# Side-chain changes in a minibinder against PqqD

An exposed stretch of β-strand poses a mixed chemical problem: a binder must meet backbone hydrogen-bonding groups while accommodating charged and nonpolar side chains that lie close together. The target here was such a site on PqqD, the peptide chaperone of pyrroloquinoline quinone biosynthesis, from Alphaproteobacteria. All binding was predicted in silico, with structures and outcomes alike computed rather than measured.

Target sequence: MTDSAVPRFATGMKFRFDTVRERWVVLGPERLFLPDETAVEVLKLVDGQRSLDDIADALAARFDAPRETIAVDVAAMLRDLAEKGAIRL

Starting binder, 93 residues: PSKRTRSPGGVEEEIDPKYIRAFRRALRELGKYVGKEDIHEYLHAFAYIAEKGGVDPEKMAEAFVEVVREYGKKLKDLDPAEVQKEALRRALQ

The two are predicted to dock like this:
């Protein structure tokens, strides 16, 4: 994996607001991922077009945190979800 | 209403199989009106609402089938959560 990887939601996964839980979720057929507030902002930028670099750049423009820190956190978060089958890198 | 794991990507939950088994009795009827993505949303709402409401999954499913038959094509315009809340209300009567 490189910073040029382009994440997308895996087949059968849907990122949506869940009105029952009143929070954003990644919804699969029989399982559910409950991202925290930071993860939600990353996942809102996952569109199959933006690379990891693009996502980090967009978040760095919005948050008062070092771009390098954001990039590390984005990669760790998306790699974890990819290992679990929610995201493809 | 499921097993949870924590990690950098957040908490993961799986649906307890008893809700999946109970929900299956509604699939034939529900499938007449909604597509696969909506069916998954109905399942997740079913499991969560049934567990929080403390109702027997099979009793909840019976009520849900009745609601689906009654609402029919209207289901396309409704939030699965609201439909399952109605099913719970009937199951508790």
């Amino acid at each position: 994996m490189t910073d040029s990887a382009v994440p997308r939601f895996a087949t059968g996964m849907k990122f949506r607001f869940d009105t029952v839980r009143e929070r954003w979720v990644v919804l699969g057929p029989e399982r559910l991922f409950l991202p925290d507030e930071t993860a939600v902002e990353v996942l809102k930028l996952v569109d199959g077009q933006r690379s990891l670099d693009d996502i980090a750049d967009a978040l760095a423009a919005r948050f008062d945190a070092p771009r390098e820190t954001i990039a590390v956190d984005v990669a760790a978060m998306l790699r974890d979800l990819a290992e679990k089958g929610a995201i493809r890198l | 209403p499921s097993k949870r794991t924590r990690s950098p990507g957040g908490v993961e939950e799986e649906i307890d199989p008893k809700y999946i088994r109970a929900f299956r009795r509604a699939l034939r009827e529900l499938g007449k009106y909604v597509g696969k993505e909506d069916i998954h949303e109905y399942l997740h709402a079913f499991a969560y609402i049934a567990e929080k409401g403390g109702v027997d999954p099979e009793k909840m499913a019976e009520a849900f089938v009745e609601v689906v038959r009654e609402y029919g094509k209207k289901l396309k315009d409704l939030d699965p959560a609201e439909v399952q809340k109605e099913a719970l209300r009937r199951a508790l009567q």

In the starting model, the binder's second strand and the following loop paired with the backbone of target E30, L32 and L34. Its second helix lay across target K14, R16, V20, R21 and L27, and its first loop reached target D80. Each round was compared with the working design, the best found up to that point. All changes refer to binder positions.

## Round 1: V11E

V11E, in the second strand, left predicted binding essentially unchanged and was not kept. Glutamate preserved the backbone hydrogen bond with target L34 and added packing against that residue. A main-chain bond does not require a particular side chain, which may explain the tolerance.

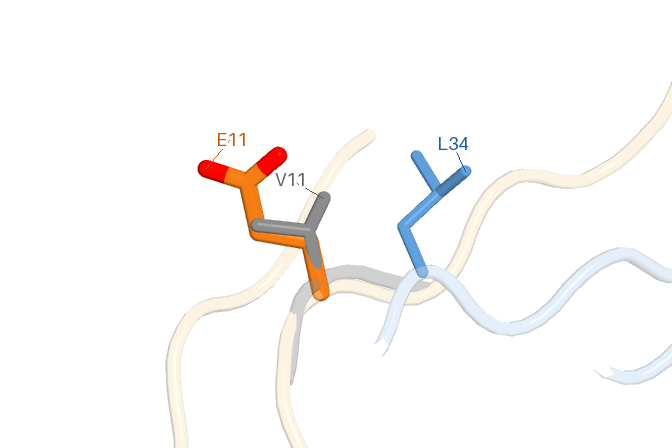
V11E beside target L34, with the old side chain in gray, the new one in orange and target residues in blue. Throughout, dashed lines are the polar contacts of just the one model drawn; a bond that most other predictions lack is treated as absent in the text.

## Round 2: I15E

I15E was strongly disfavored by the calculation and was discarded. In the loop after the second strand, isoleucine had rested against target E30 and shared a backbone hydrogen bond with it. The variant could not be placed reliably, but a likely cause was that a nonpolar contact had given way to repulsion between two carboxylates.

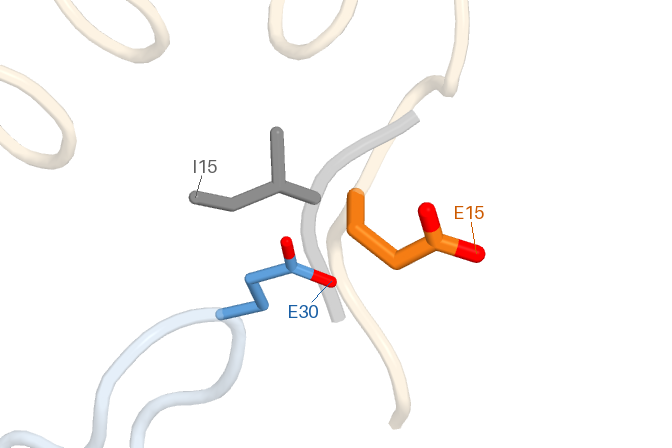
I15E near target E30, with the variant superimposed on the earlier design's pose.

## Round 3: G10D and A81F

Together, G10D and A81F gave a far poorer predicted binder, and both were dropped. Binder G10, in the second strand, had only grazed target L34, P35 and K84, while A81, in the fifth helix, had lain at the edge of target T19 and V20. No dependable binding mode emerged. Either larger side chain might have crowded the interface.

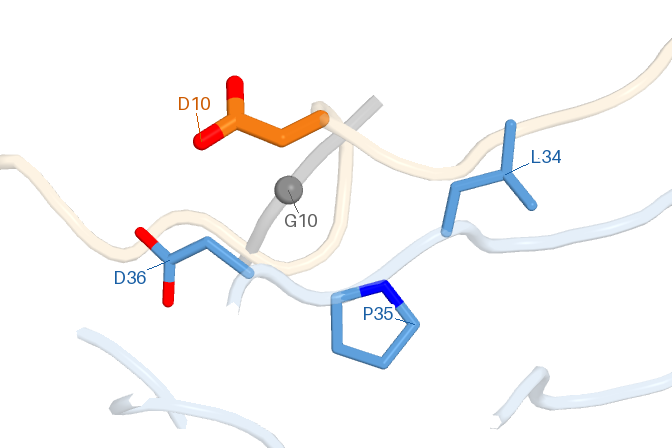
G10D near target L34, P35 and D36, with the variant overlaid on the earlier design's pose.

## Round 4: P8A

P8A outperformed the starting binder in silico and became the working design. Proline, in the first loop, had packed against target A76 and D80. Alanine kept the D80 contact and added a backbone hydrogen bond to it, plausibly because it has the amide hydrogen that proline lacks. Binder G9 exchanged its own bond to D80 for one with the backbone of target D36, and binder E13 gained packing on target L32.

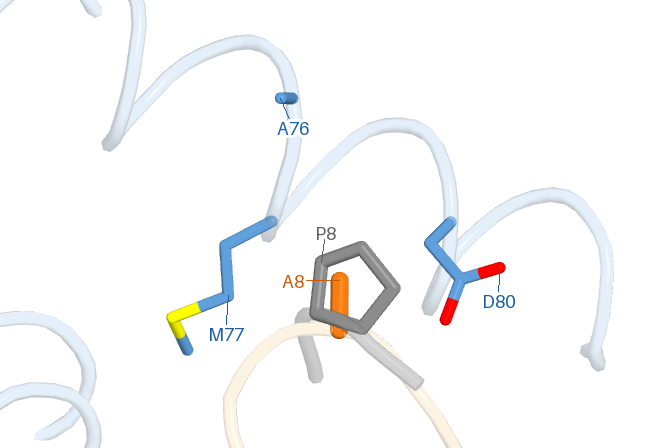
P8A with target A76, M77 and D80.

## Round 5: V11W

The calculation disfavored V11W, so valine stayed. Like glutamate earlier, tryptophan kept the backbone bond with target L34 and packed against it. Binder E41 gained packing on target R16, but E13 lost its packing on target L32. The bulky indole may have shifted the strand.

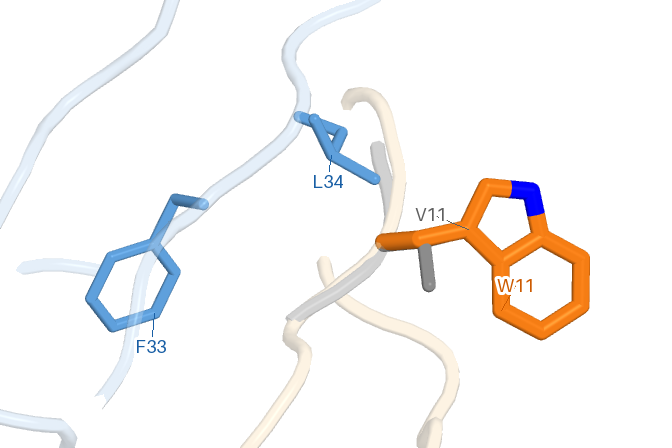
V11W alongside target F33 and L34.

## Round 6: E41D

E41D, in the second helix, made no clear difference in silico and was not adopted. Glutamate had formed a salt bridge with target R16, whereas aspartate bridged to both K14 and R16. Either acid apparently suited this basic patch, and the extra ion pair brought no evident benefit.

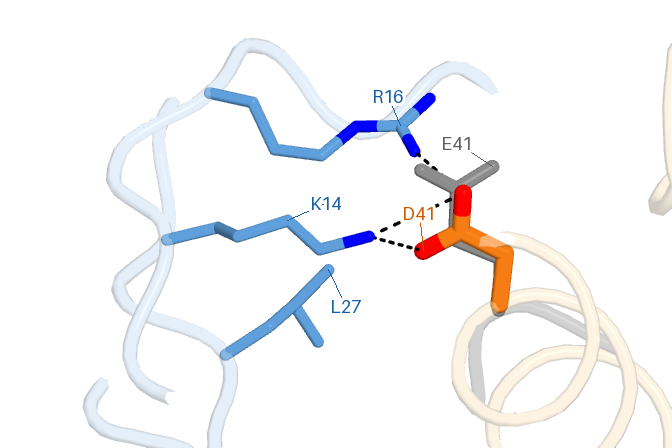
E41D facing target K14, R16 and L27.

## Round 7: E14H and A81H

The combination of E14H and A81H underperformed in silico and was set aside. In the second strand, binder E14 had scarcely reached target E30 and R31, whereas histidine packed on R31. Binder H81 lay against target V20, as alanine did in the working design. Binder E13 again lost its packing on target L32, but the cost could not be assigned to either change.

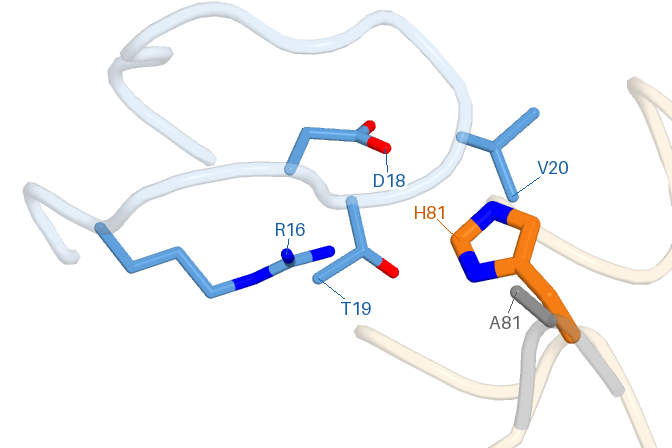
A81H near target R16, D18, T19 and V20.

## Round 8: A81I

A81I yielded a poorer predicted binder and was rejected. Isoleucine still touched target V20, but binder D79 lost its hydrogen bond to target T19. Every variant that enlarged position 81 had fared worse, suggesting limited room, although only this one tested the position alone.

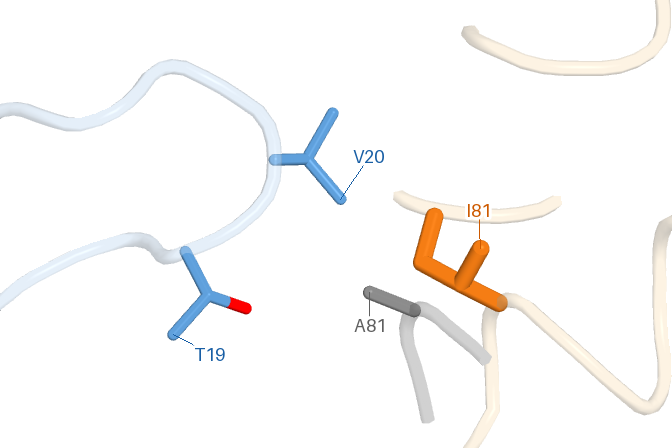
A81I next to target T19 and V20.

## Round 9: Y48S

With Y48S, the design underperformed in silico, and tyrosine was retained. Its ring had extended from the second helix to cover target V20 and R21, which serine could hardly reach. Binder A81 also lost its contact with V20. This target loop seemed to need a broad surface against its nonpolar atoms.

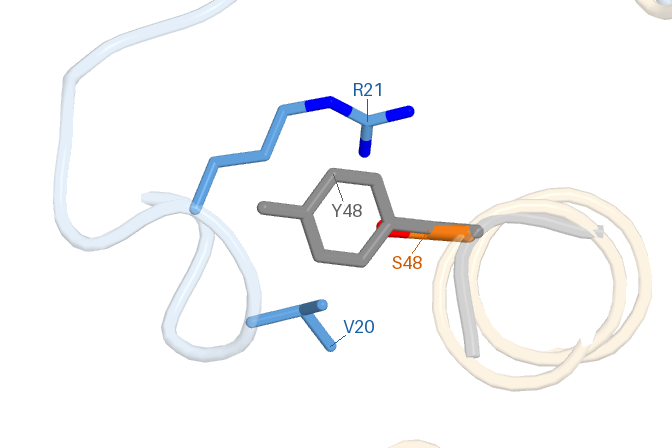
Y48S opposite target V20 and R21.

## Round 10: D79T

The calculation was indifferent to D79T, and the working design stood. Aspartate, in a binder loop, had hydrogen-bonded to target T19, while threonine made no lasting contact. That bond therefore appeared dispensable, and its loss alone was unlikely to explain the A81I result.

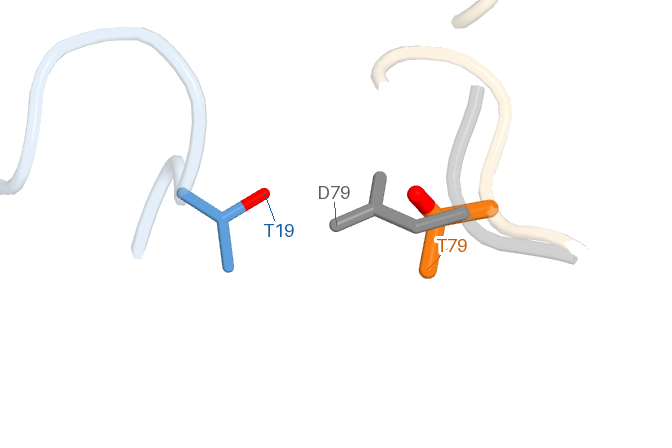
D79T near target T19.

## Round 11: Y48N and D79L

Y48N with D79L underperformed by a wide margin in silico, and neither was kept. The pair removed the ring covering target V20 and R21 and the carboxylate bonded to target T19, and no trustworthy complex was obtained. The two preceding rounds made tyrosine the likelier loss, though a penalty from leucine could not be excluded.

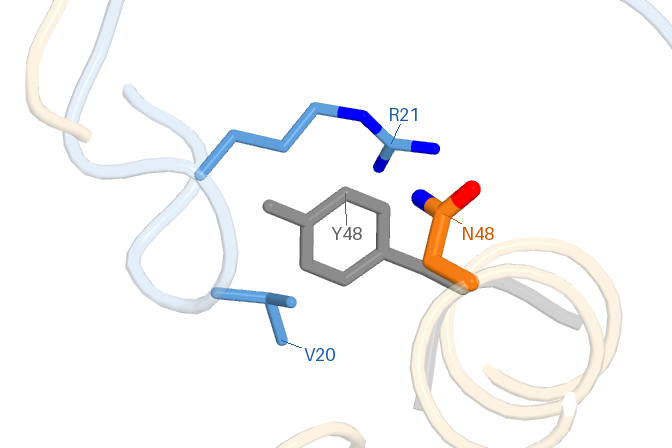
Y48N near target V20 and R21, with the variant placed on the earlier design's pose.

## Round 12: E12I

E12I was favored by the calculation and joined P8A in the working design. Glutamate, in the second strand, had formed a salt bridge with target R31. Isoleucine instead packed on target F33 and K84. Covering an aromatic ring and a lysine's hydrocarbon stem was probably worth more than an ion pair competing with water, and β-branched residues also suit strands.

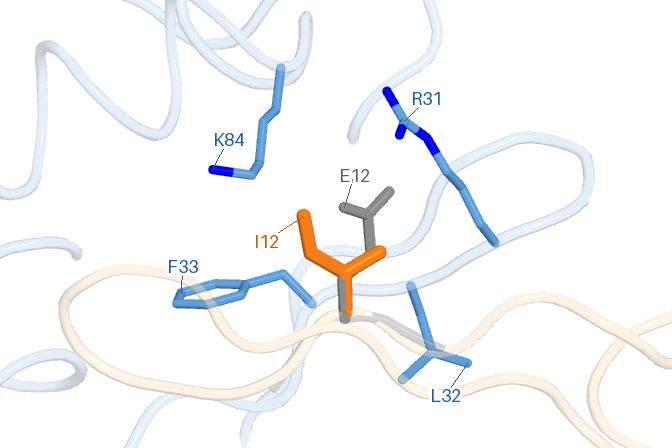
E12I among target R31, L32, F33 and K84.

## Round 13: G10M

G10M produced a poorer predicted binder and was not carried forward. Where glycine had only brushed the target, methionine packed against its F33, P35 and L81, and binder V11 gained packing on target L34. However, binder A8 lost both its hydrogen bond and its packing with target D80. Filling this space apparently displaced the first loop.

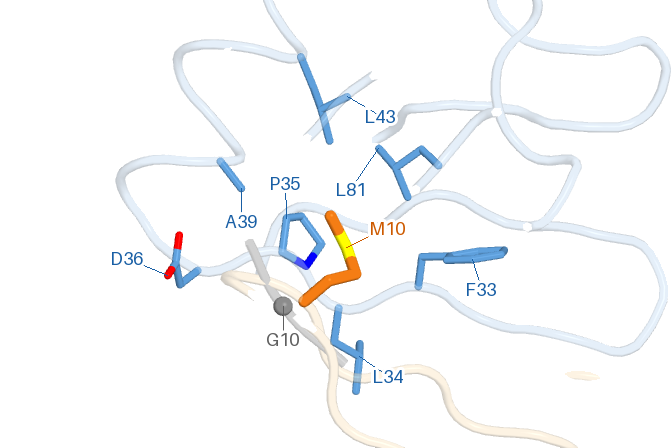
G10M with target F33, P35, L81 and neighboring residues.

## Round 14: I15V and H40P

The calculation favored I15V with H40P, and both entered the working design. Valine preserved isoleucine's backbone bond and packing with target E30, while proline, in the second helix, packed on target P29 as histidine had. The gains lay elsewhere: binder E37 made a backbone hydrogen bond to target K14, binder D38 formed a salt bridge with the same lysine, and binder L43 packed on target E30. The helix may have settled into a better position, but neither change could be credited alone.

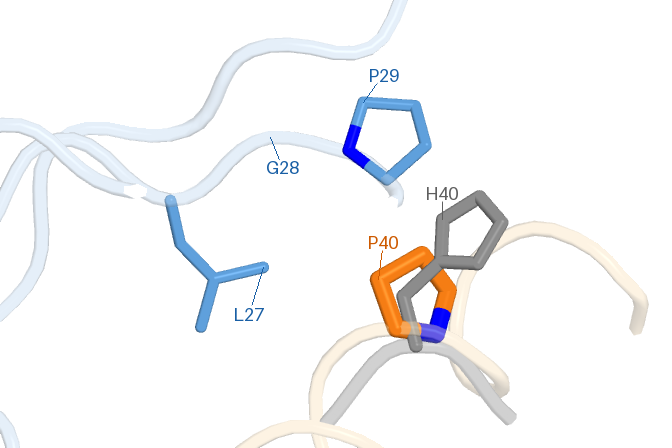
H40P beside target L27, G28 and P29.

## Round 15: G10V

G10V underperformed in silico, so glycine remained. Valine reached target F33, P35 and L81, and binder V11 again gained packing on target L34. Meanwhile binder S7 lost its packing on target K84, and binder A8 lost its contact with target M77 and its hydrogen bond to D80. As with methionine, local packing seemed to come at the first loop's expense.

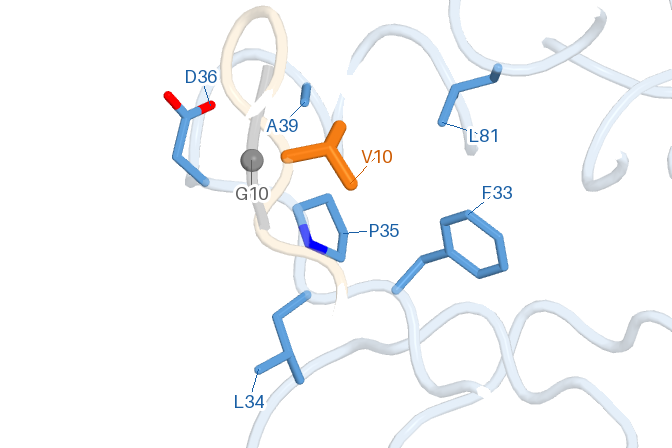
G10V with target F33, P35, L81 and neighboring residues.

## Round 16: I12E and G35P

I12E combined with G35P was disfavored by the calculation, and both were discarded. Glutamate restored the salt bridge to target R31 and still touched F33, but gave up isoleucine's packing on R31 and K84. Binder E14 also lost its packing on R31. Loop position 35 of the binder made no persistent target contact as glycine or proline. The result agreed with round 12, although proline may have contributed by constraining the loop.

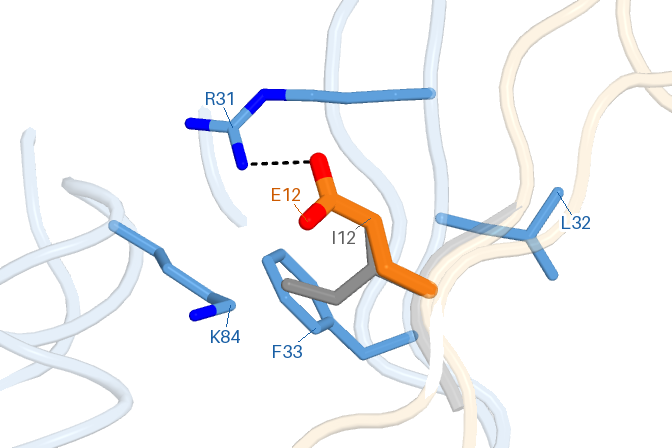
I12E among target R31, L32, F33 and K84.

## The final design

The best design carried P8A, E12I, I15V and H40P. It was a far better predicted binder than the starting sequence, with a confidently modelled interface.

Final sequence: PSKRTRSAGGVIEEVDPKYIRAFRRALRELGKYVGKEDIPEYLHAFAYIAEKGGVDPEKMAEAFVEVVREYGKKLKDLDPAEVQKEALRRALQ

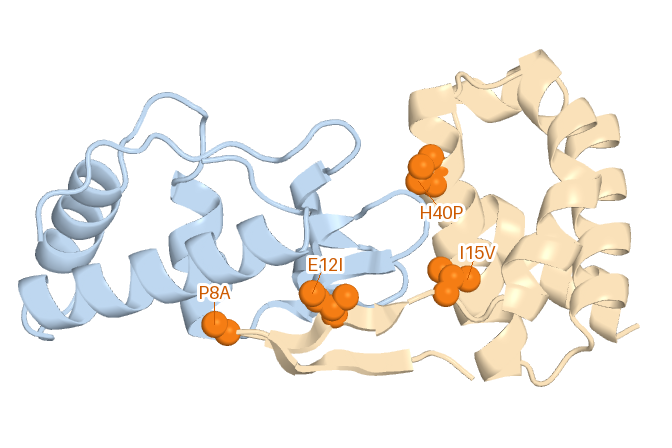
The final complex, with the target in pale blue, the binder in pale orange and side chains that differ from the start as orange spheres.

## What the target asks of a binder

The modelled interface rested on backbone pairing of binder G9, V11, E13 and V15 with target D36, L34, L32 and E30, respectively. Along this stretch, the predictions favored a branched nonpolar residue at binder position 12, over target F33 and K84, and a nonpolar one at 15, against target E30. Alanine was preferred to proline at 8, where its backbone could bond to target D80.

In the second helix, the predictions favored tyrosine at 48 over target V20 and R21, and accepted either acid at 41 near target K14 and R16. Proline at 40 was favored in combination with valine at 15. Binder H44, which contacted target L27, G28 and E30 to L32, and the salt bridge from binder E13 to target R21 were never tested directly.

The calculations argued against replacing glycine at 10, enlarging alanine at 81, placing tryptophan at 11, shrinking tyrosine at 48 or putting an acid at 15. Added contacts were not enough in themselves, particularly when they came at the cost of the first loop's hold on target D80.